Changes to a minibinder against a Microvirus nonstructural protein

The target was a nonstructural protein from Microvirus sp., or possibly a single domain of it. Its site spanned two helices, the neighbouring strands and adjoining loops, with exposed hydrophobic side chains bordered by charged ones.

Target sequence: MKLKLFVVYDAKTESYGVPFFRDFTANAIREWAEVASNKSDKQNQIAKFPADFNLFEIGSFEQATGSLEIYEAKYSLGLASEHVKQDLVPQN

Starting design, an 80-residue minibinder: SSPRERVEEIIRRDFPEFKSLIEENLSEEIIRAMAELAALDPDSAYIFFFLVSQYLKGRMSKEDLLEEGEGLKREVLASS

The predicted pose of the binder on its target:
């Protein structure tokens, strides 16, 4: 099975967080949108400042061979602000 | 209505940020996957439409995109 590798860039600290794997890119985007939209968690810096955090897919890992590939470029999956769900209840 | 017409209506109504996807360049396989996910779960449809935009940017192969769509469908059906 091929796992996908991701990092989050924090523009305020000018640094990347700890890399993490997911089985599908869709799963990383789902979690990204959920984190970006969770305003009730006051410790959630991503939801507080969603324009400062960018999710990148940077590579893949083949579990059958142990082979890790790092892409030549980081592929942005968007700022957290791009994935903030609009109001779940339509306004007006 | 056709799957393409249904996808176009759904995008205009519920996903206006993806209006550019109403391009006639998308294959029938991708259109059908879009229609199926929109019928099953709007959150999964949002994710898949975003991935279609990544595919159009050359960041994902068609095969990988369709596999992502199948994974989304399996998760929705397993949770229902």
């Amino acid at each position: 099975m091929k796992l996908k590798l991701f990092v989050v860039y924090d523009a305020k600290t000018e640094s990347y967080g700890v890399p993490f794997f997911r089985d599908f890119t869709a799963n990383a985007i789902r979690e990204w949108a959920e984190v970006a939209s969770n305003k009730s968690d006051k410790q959630n810096q991503i939801a507080k400042f969603p324009a400062d955090f960018n999710l990148f897919e940077i590579g893949s890992f083949e579990q059958a061979t142990g082979s890790l590939e790092i892409y030549e470029a980081k592929y942005s999956l968007g700022l957290a602000s791009e994935h903030v769900k609009q109001d779940l209840v339509p306004q007006n | 209505s056709s799957p393409r017409e249904r996808v176009e209506e759904i995008i205009r109504r519920d996903f206006p940020e993806f209006k550019s996807l109403i391009e006639e360049n998308l294959s029938e396989e991708i259109i059908r996957a879009m229609a199926e996910l929109a019928a099953l779960d709007p959150d999964s449809a949002y994710i898949f439409f975003f991935l279609v935009s990544q595919y159009l940017k050359g960041r994902m192969s068609k095969e990988d995109l369709l596999e992502e769509g199948e994974g989304l469908k399996r998760e929705v059906l397993a949770s229902s």

The starting design faced the site with its fourth and fifth helices and the loop between them. Each candidate was made from the parent, meaning the best design up to that point, and compared with it. All structures and effects on binding described here came from computational prediction, and none from laboratory measurement.

1. Leucine in place of Glu68, on the binder's fifth helix, brought a large predicted loss. The glutamate had formed a salt bridge with target Lys4, rested against Phe24 and Thr25, and hydrogen-bonded to the backbone of Thr25 and Ala26. With leucine, the binder could no longer be placed reliably. Backbone NH groups at the start of a helix are natural partners for a carboxylate, and leucine can neither accept their hydrogen bonds nor pair with a lysine, which probably explained the loss. The starting design remained the parent.

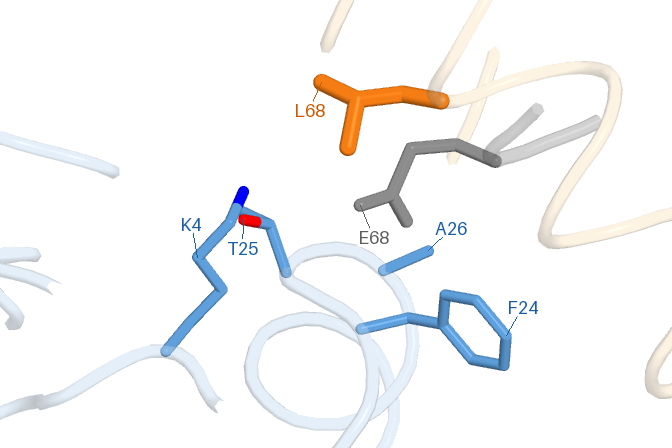
Leucine (orange) in place of binder Glu68 (gray), with target Lys4, Phe24, Thr25 and Ala26 in blue. Here and below, any dashes link polar atoms that lie close in one sampled model; the text counts only contacts that most of the models share.

2. With tyrosine in place of Leu51, on the fourth helix, the candidate came out far behind in the prediction and was dropped. Leucine had nestled against target Thr25, Ala26 and Ile29, whereas the tyrosine version gave no dependable complex. A long, rigid ring with a polar tip was probably too much for this close-fitting, largely nonpolar spot.

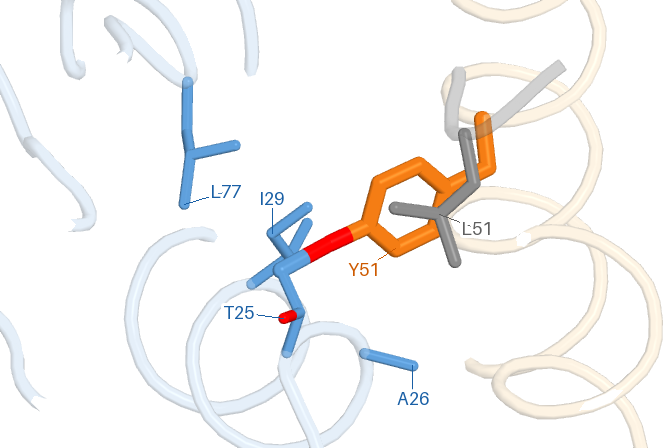
Tyrosine in place of binder Leu51, near target Thr25, Ala26, Ile29 and Leu77.

3. Lysine in place of Tyr46, also on the fourth helix, left the prediction about level. Tyrosine had lain against target His83 and hydrogen-bonded both to it and to the backbone of Glu82. Lysine made no lasting contact, and binder Phe50 also lost its contact with His83. Elsewhere, binder Gln54 gained a hydrogen bond to the backbone of target Ser76, and binder Asp64 a salt bridge with target Lys2. These gains may have offset the losses. The change was not kept.

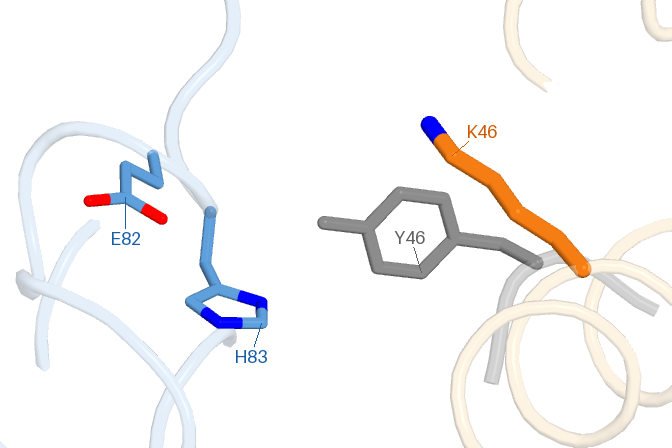
Lysine in place of binder Tyr46, beside target Glu82 and His83.

4. This candidate combined tyrosine in place of Ile47 with glutamate in place of Phe50, both on the fourth helix, and the predicted loss was large. Isoleucine had covered target Ala26, Ile29 and Arg30, while phenylalanine had met Ile29, Leu77 and His83. The changed binder found no convincing position on the target. Tyrosine may have crowded the target helix, and glutamate may have brought an unwelcome charge to a partly hydrophobic surface, but their effects could not be separated. Neither was retained.

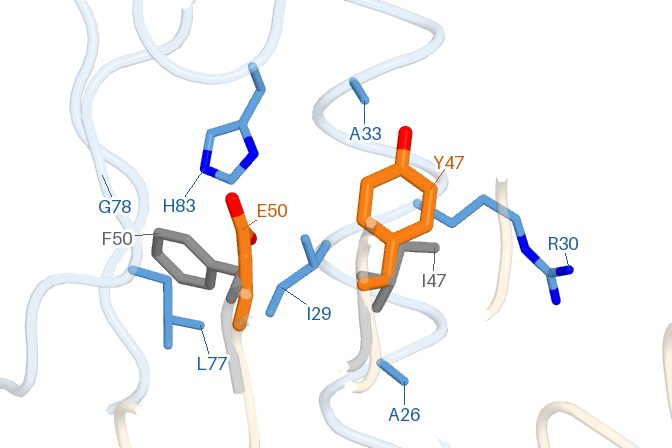
Tyrosine in place of binder Ile47 and glutamate in place of Phe50, with target residues including Ala26, Ile29, Arg30, Leu77 and His83.

5. Valine in place of Ile10, on the first helix, together with asparagine in place of Arg59, in the loop between the interface helices, came out ahead in the prediction. Position 10 had no regular contact with the target before or after. Arginine had leaned on target Tyr75 and hydrogen-bonded to the backbone of Ser76, and asparagine kept only the Tyr75 contact. Binder Gln54 now bonded to the Ser76 backbone, and binder Met60 settled against target Thr25. A shorter side chain at 59 may have let its neighbours fit better, though neither change was tested alone. Both passed into the new parent.

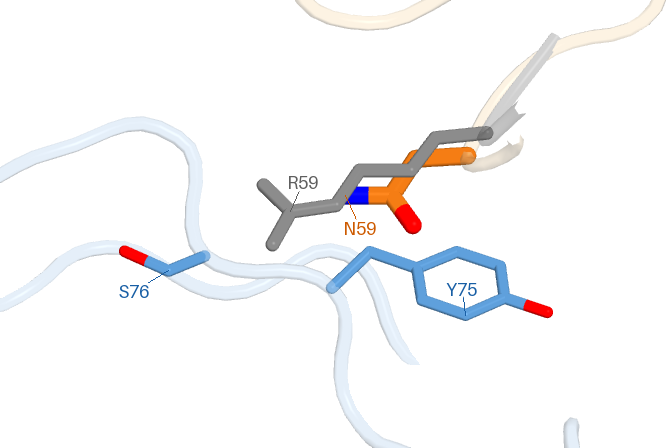
Asparagine in place of binder Arg59, next to target Tyr75 and Ser76.

6. Leucine in place of Pro42, early in the fourth helix, made no real difference to the prediction. Neither residue engaged the target consistently, so the added hydrophobic surface apparently had nothing to cover. Proline stayed.

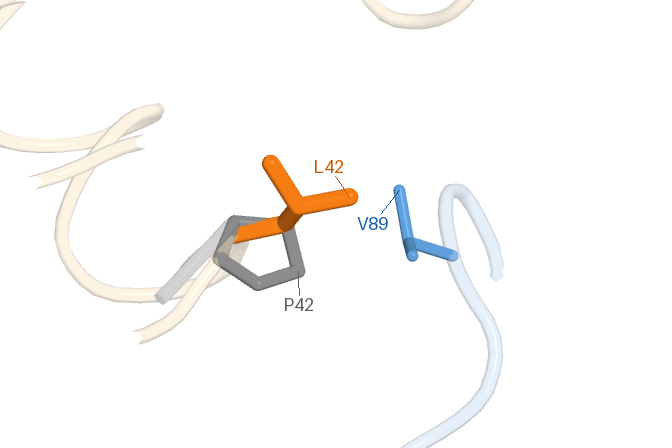
Leucine in place of binder Pro42, with target Val89.

7. The prediction was also essentially unchanged with leucine in place of Phe50, on the fourth helix. Where the ring had pressed against target Ile29, Leu77 and His83, leucine only grazed Ile29 and His83. That so much contact could go at no clear cost suggested that the aromatic packing here contributed little. The parent was kept.

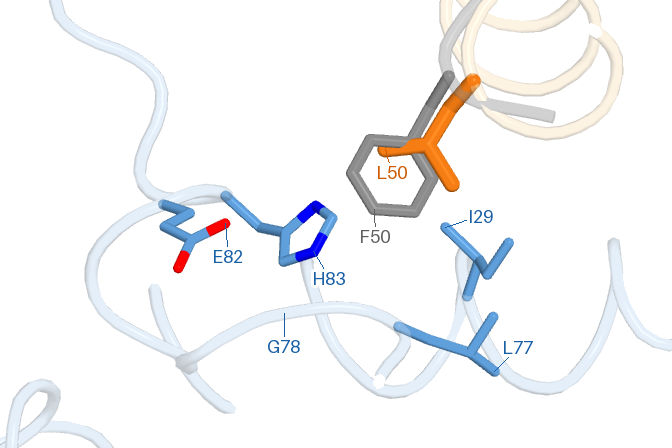
Leucine in place of binder Phe50, among target Ile29, Leu77, Gly78, Glu82 and His83.

8. Arginine in place of Glu68 and methionine in place of Leu72, both on the fifth helix, put the candidate far behind in the prediction. The glutamate had paired with target Lys4 and held the segment from Phe24 to Ala26 through packing and hydrogen bonds, and the leucine had sat against Ala26. No trustworthy binding arrangement remained. Arginine would face a like charge in Lys4 and could not accept backbone hydrogen bonds, so position 68 was the likelier cause, in keeping with candidate 1. The methionine's own effect was unknown, and both changes were discarded.

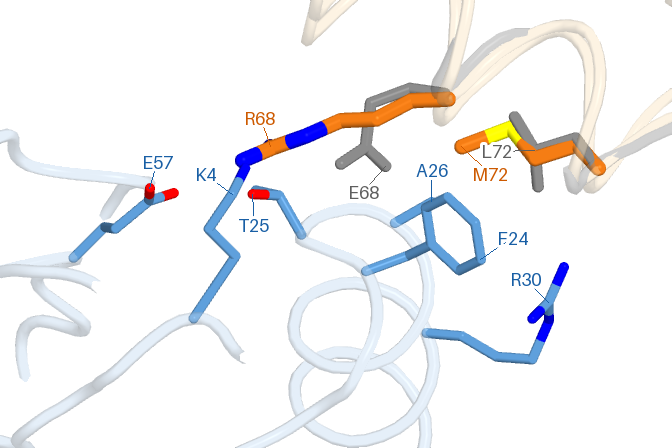
Arginine in place of binder Glu68 and methionine in place of Leu72, overlaid on the parent's pose near target Lys4, Phe24, Thr25, Ala26 and Arg30.

9. Glutamate in place of Asp64 with isoleucine in place of Glu68, again on the fifth helix, produced a large predicted loss. Asp64 had only brushed target Lys4, while Glu68 had supplied the salt bridge to it and the hydrogen bonds to Thr25 and Ala26. The position of the changed binder was too uncertain to assign contacts. The changes were not isolated, but a longer acid one turn away evidently did not make up for removing the carboxylate at 68. The parent stood.

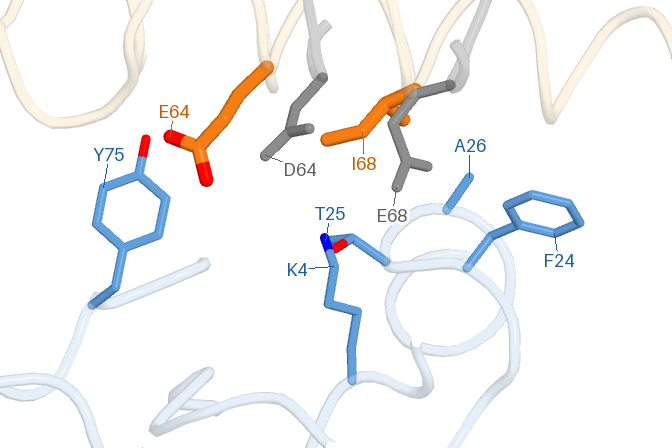
Glutamate in place of binder Asp64 and isoleucine in place of Glu68, with target Lys4, Phe24, Thr25, Ala26 and Tyr75.

10. A candidate with aspartate in place of Phe50, on the fourth helix, and methionine in place of Glu67, on the fifth, came out behind in the prediction. Aspartate made only glancing contact with target Ile29, Leu77 and His83, against which phenylalanine had packed. Position 67 skimmed target Phe24 with either side chain. Since leucine had shed packing at 50 without penalty, the negative charge, close to hydrophobic residues and to target Glu82, was a plausible cause. A contribution from the methionine could not be excluded, and neither change went forward.

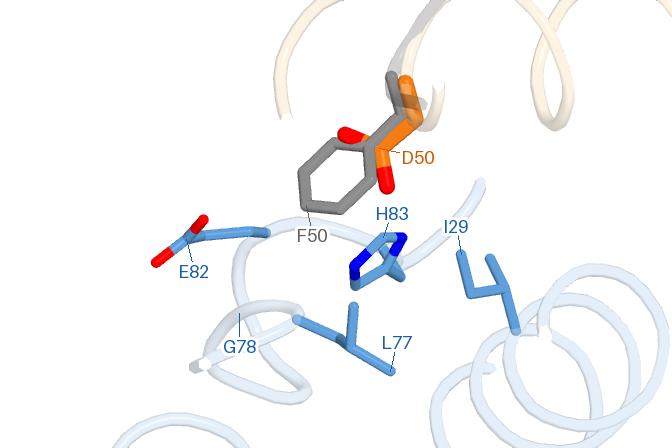
Aspartate in place of binder Phe50, among target Ile29, Leu77, Gly78, Glu82 and His83.

11. Valine in place of Ile31, on the third helix, was neutral in the prediction. The position lay away from the interface with either residue, and the binder seemed to tolerate the loss of a single carbon there. Isoleucine was retained.

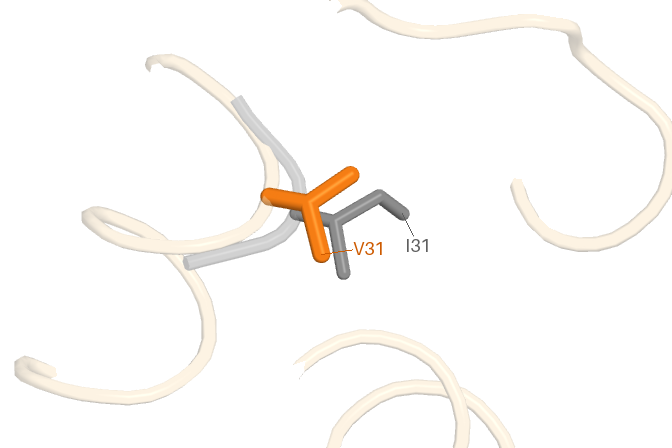
Valine in place of binder Ile31, with no target residue near enough to be drawn.

12. Arginine in place of Phe50, on the fourth helix, gave a predicted gain. It gave up the ring's packing against target Ile29 and Leu77 but stayed against His83, formed a salt bridge with Glu82 and hydrogen-bonded to the backbone of Leu77. Its long chain and positive, hydrogen-donating tip appeared to reach polar partners that phenylalanine and leucine could not use. This preference also fitted the losses of both candidates that carried an acid here. The candidate became the parent.

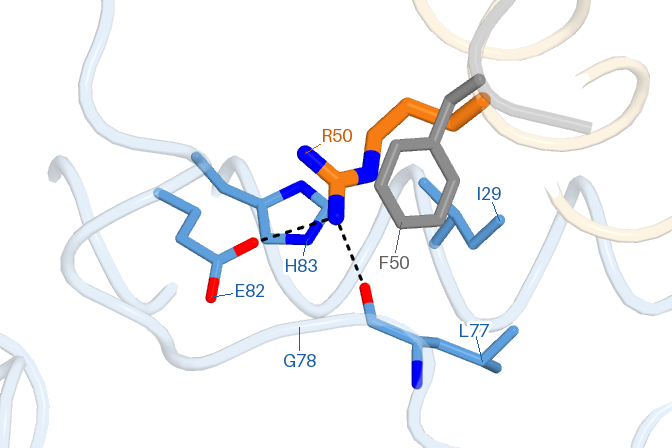
Arginine in place of binder Phe50, among target Ile29, Leu77, Gly78, Glu82 and His83.

13. With glutamate in place of Asp43, on the fourth helix, the candidate finished roughly even with the parent in the prediction. The aspartate had paired with target Lys85 in the starting design but had no stable partner in this parent. The longer glutamate gained no favorable contact and came close to the like charge of target Glu34, apparently at little cost. Aspartate stayed.

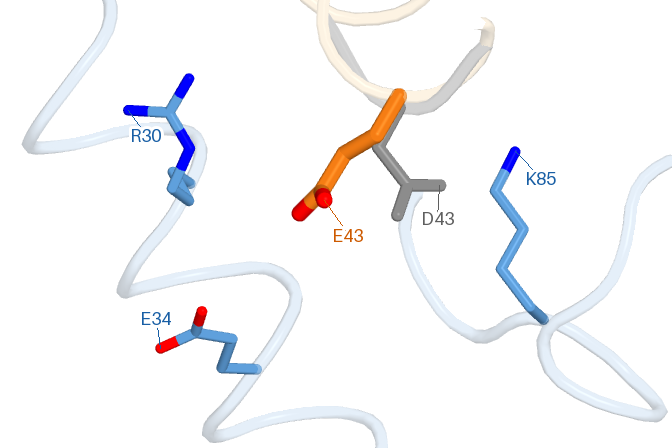
Glutamate in place of binder Asp43, near target Arg30, Glu34 and Lys85.

14. Histidine in place of Gly71, on the fifth helix, came out ahead in the prediction. Glycine, lacking a side chain, had made no persistent contact. The histidine ring lay against target Phe24 and Asn27 and hydrogen-bonded to Asn27, while binder Ser44 picked up a hydrogen bond to target Arg30. A ring that can both pack and hydrogen-bond seemed well suited to this unfilled space between an aromatic residue and an amide. Replacing glycine may also have steadied the helix. The change was carried into the new parent.

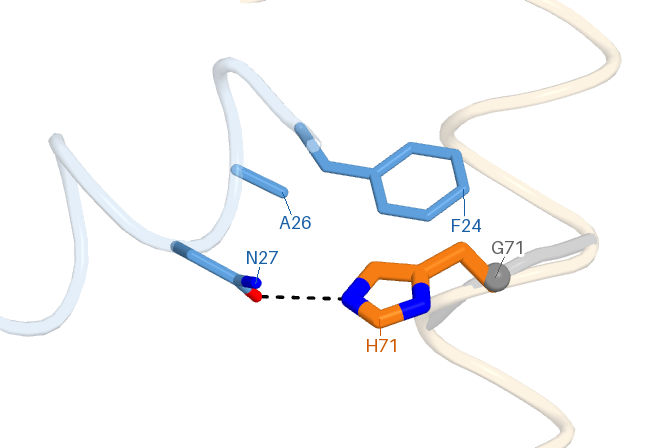
Histidine in place of binder Gly71, beside target Phe24, Ala26 and Asn27.

15. Lysine in place of Tyr46, on the fourth helix, was tried on this newer parent and gave a predicted loss. The tyrosine's packing and hydrogen bond with target His83 disappeared, and lysine came only into marginal contact with Glu82, forming no salt bridge. Unlike in candidate 3, no new contacts appeared elsewhere, which may explain why the same change now carried a cost. Tyrosine was kept.

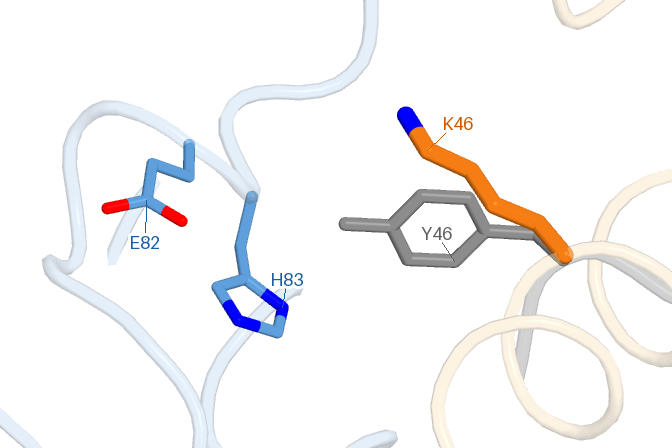
Lysine in place of binder Tyr46, with target Glu82 and His83.

16. Leucine in place of Pro42, early in the fourth helix, was also repeated, and the prediction again showed neither gain nor loss. As before, neither side chain held a contact with the target, and the parent was unchanged.

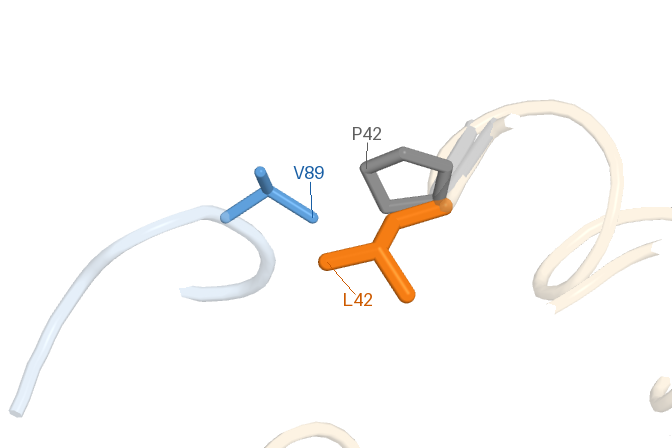
Leucine in place of binder Pro42, shown with target Val89.

The best design overall was candidate 14, which carried Val10, Arg50, Asn59 and His71. It came out far ahead of the starting design in the prediction, with a confidently modelled interface.

Final design: SSPRERVEEVIRRDFPEFKSLIEENLSEEIIRAMAELAALDPDSAYIFFRLVSQYLKGNMSKEDLLEEGEHLKREVLASS

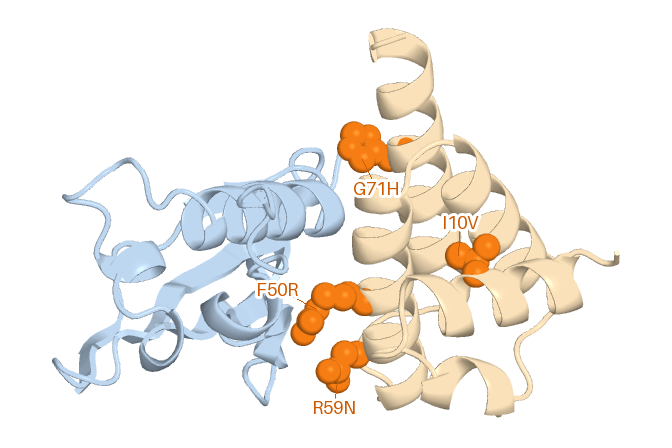
The whole final complex, with the target in pale blue, the binder in pale orange and the side chains that differ from the start as orange spheres.

The predictions favored, above all, glutamate at binder position 68, paired with target Lys4 and bonded to the backbone of Thr25 and Ala26. Every candidate that replaced it, whether with a hydrophobic or a positive residue, fell far behind. Next to it they favored aliphatic side chains over target Ala26 and Ile29, as Ile47 and Leu51 provided, with Leu72 also against Ala26. Tyrosine was disfavored at 51, and was suspect at 47, where it was only tried alongside another change.

Around that core, the predictions favored arginine at 50 to reach target Glu82 and the Leu77 backbone, tyrosine at 46 against His83, and histidine at 71 against Phe24 and Asn27. Asparagine at 59, beside target Tyr75, was favored as a pair with valine at 10. In the final model, binder Gln54 bonded to the target's Ser76 backbone and Ser44 to Arg30, while binder Asp43, Asp64 and Glu75 paired with target Lys85, Lys2 and Arg30 respectively, although the value of these contacts was not isolated. The predictions argued against removing the acid at 68, crowding the hydrophobic core, using lysine at 46 and, less certainly, placing an acid at 50.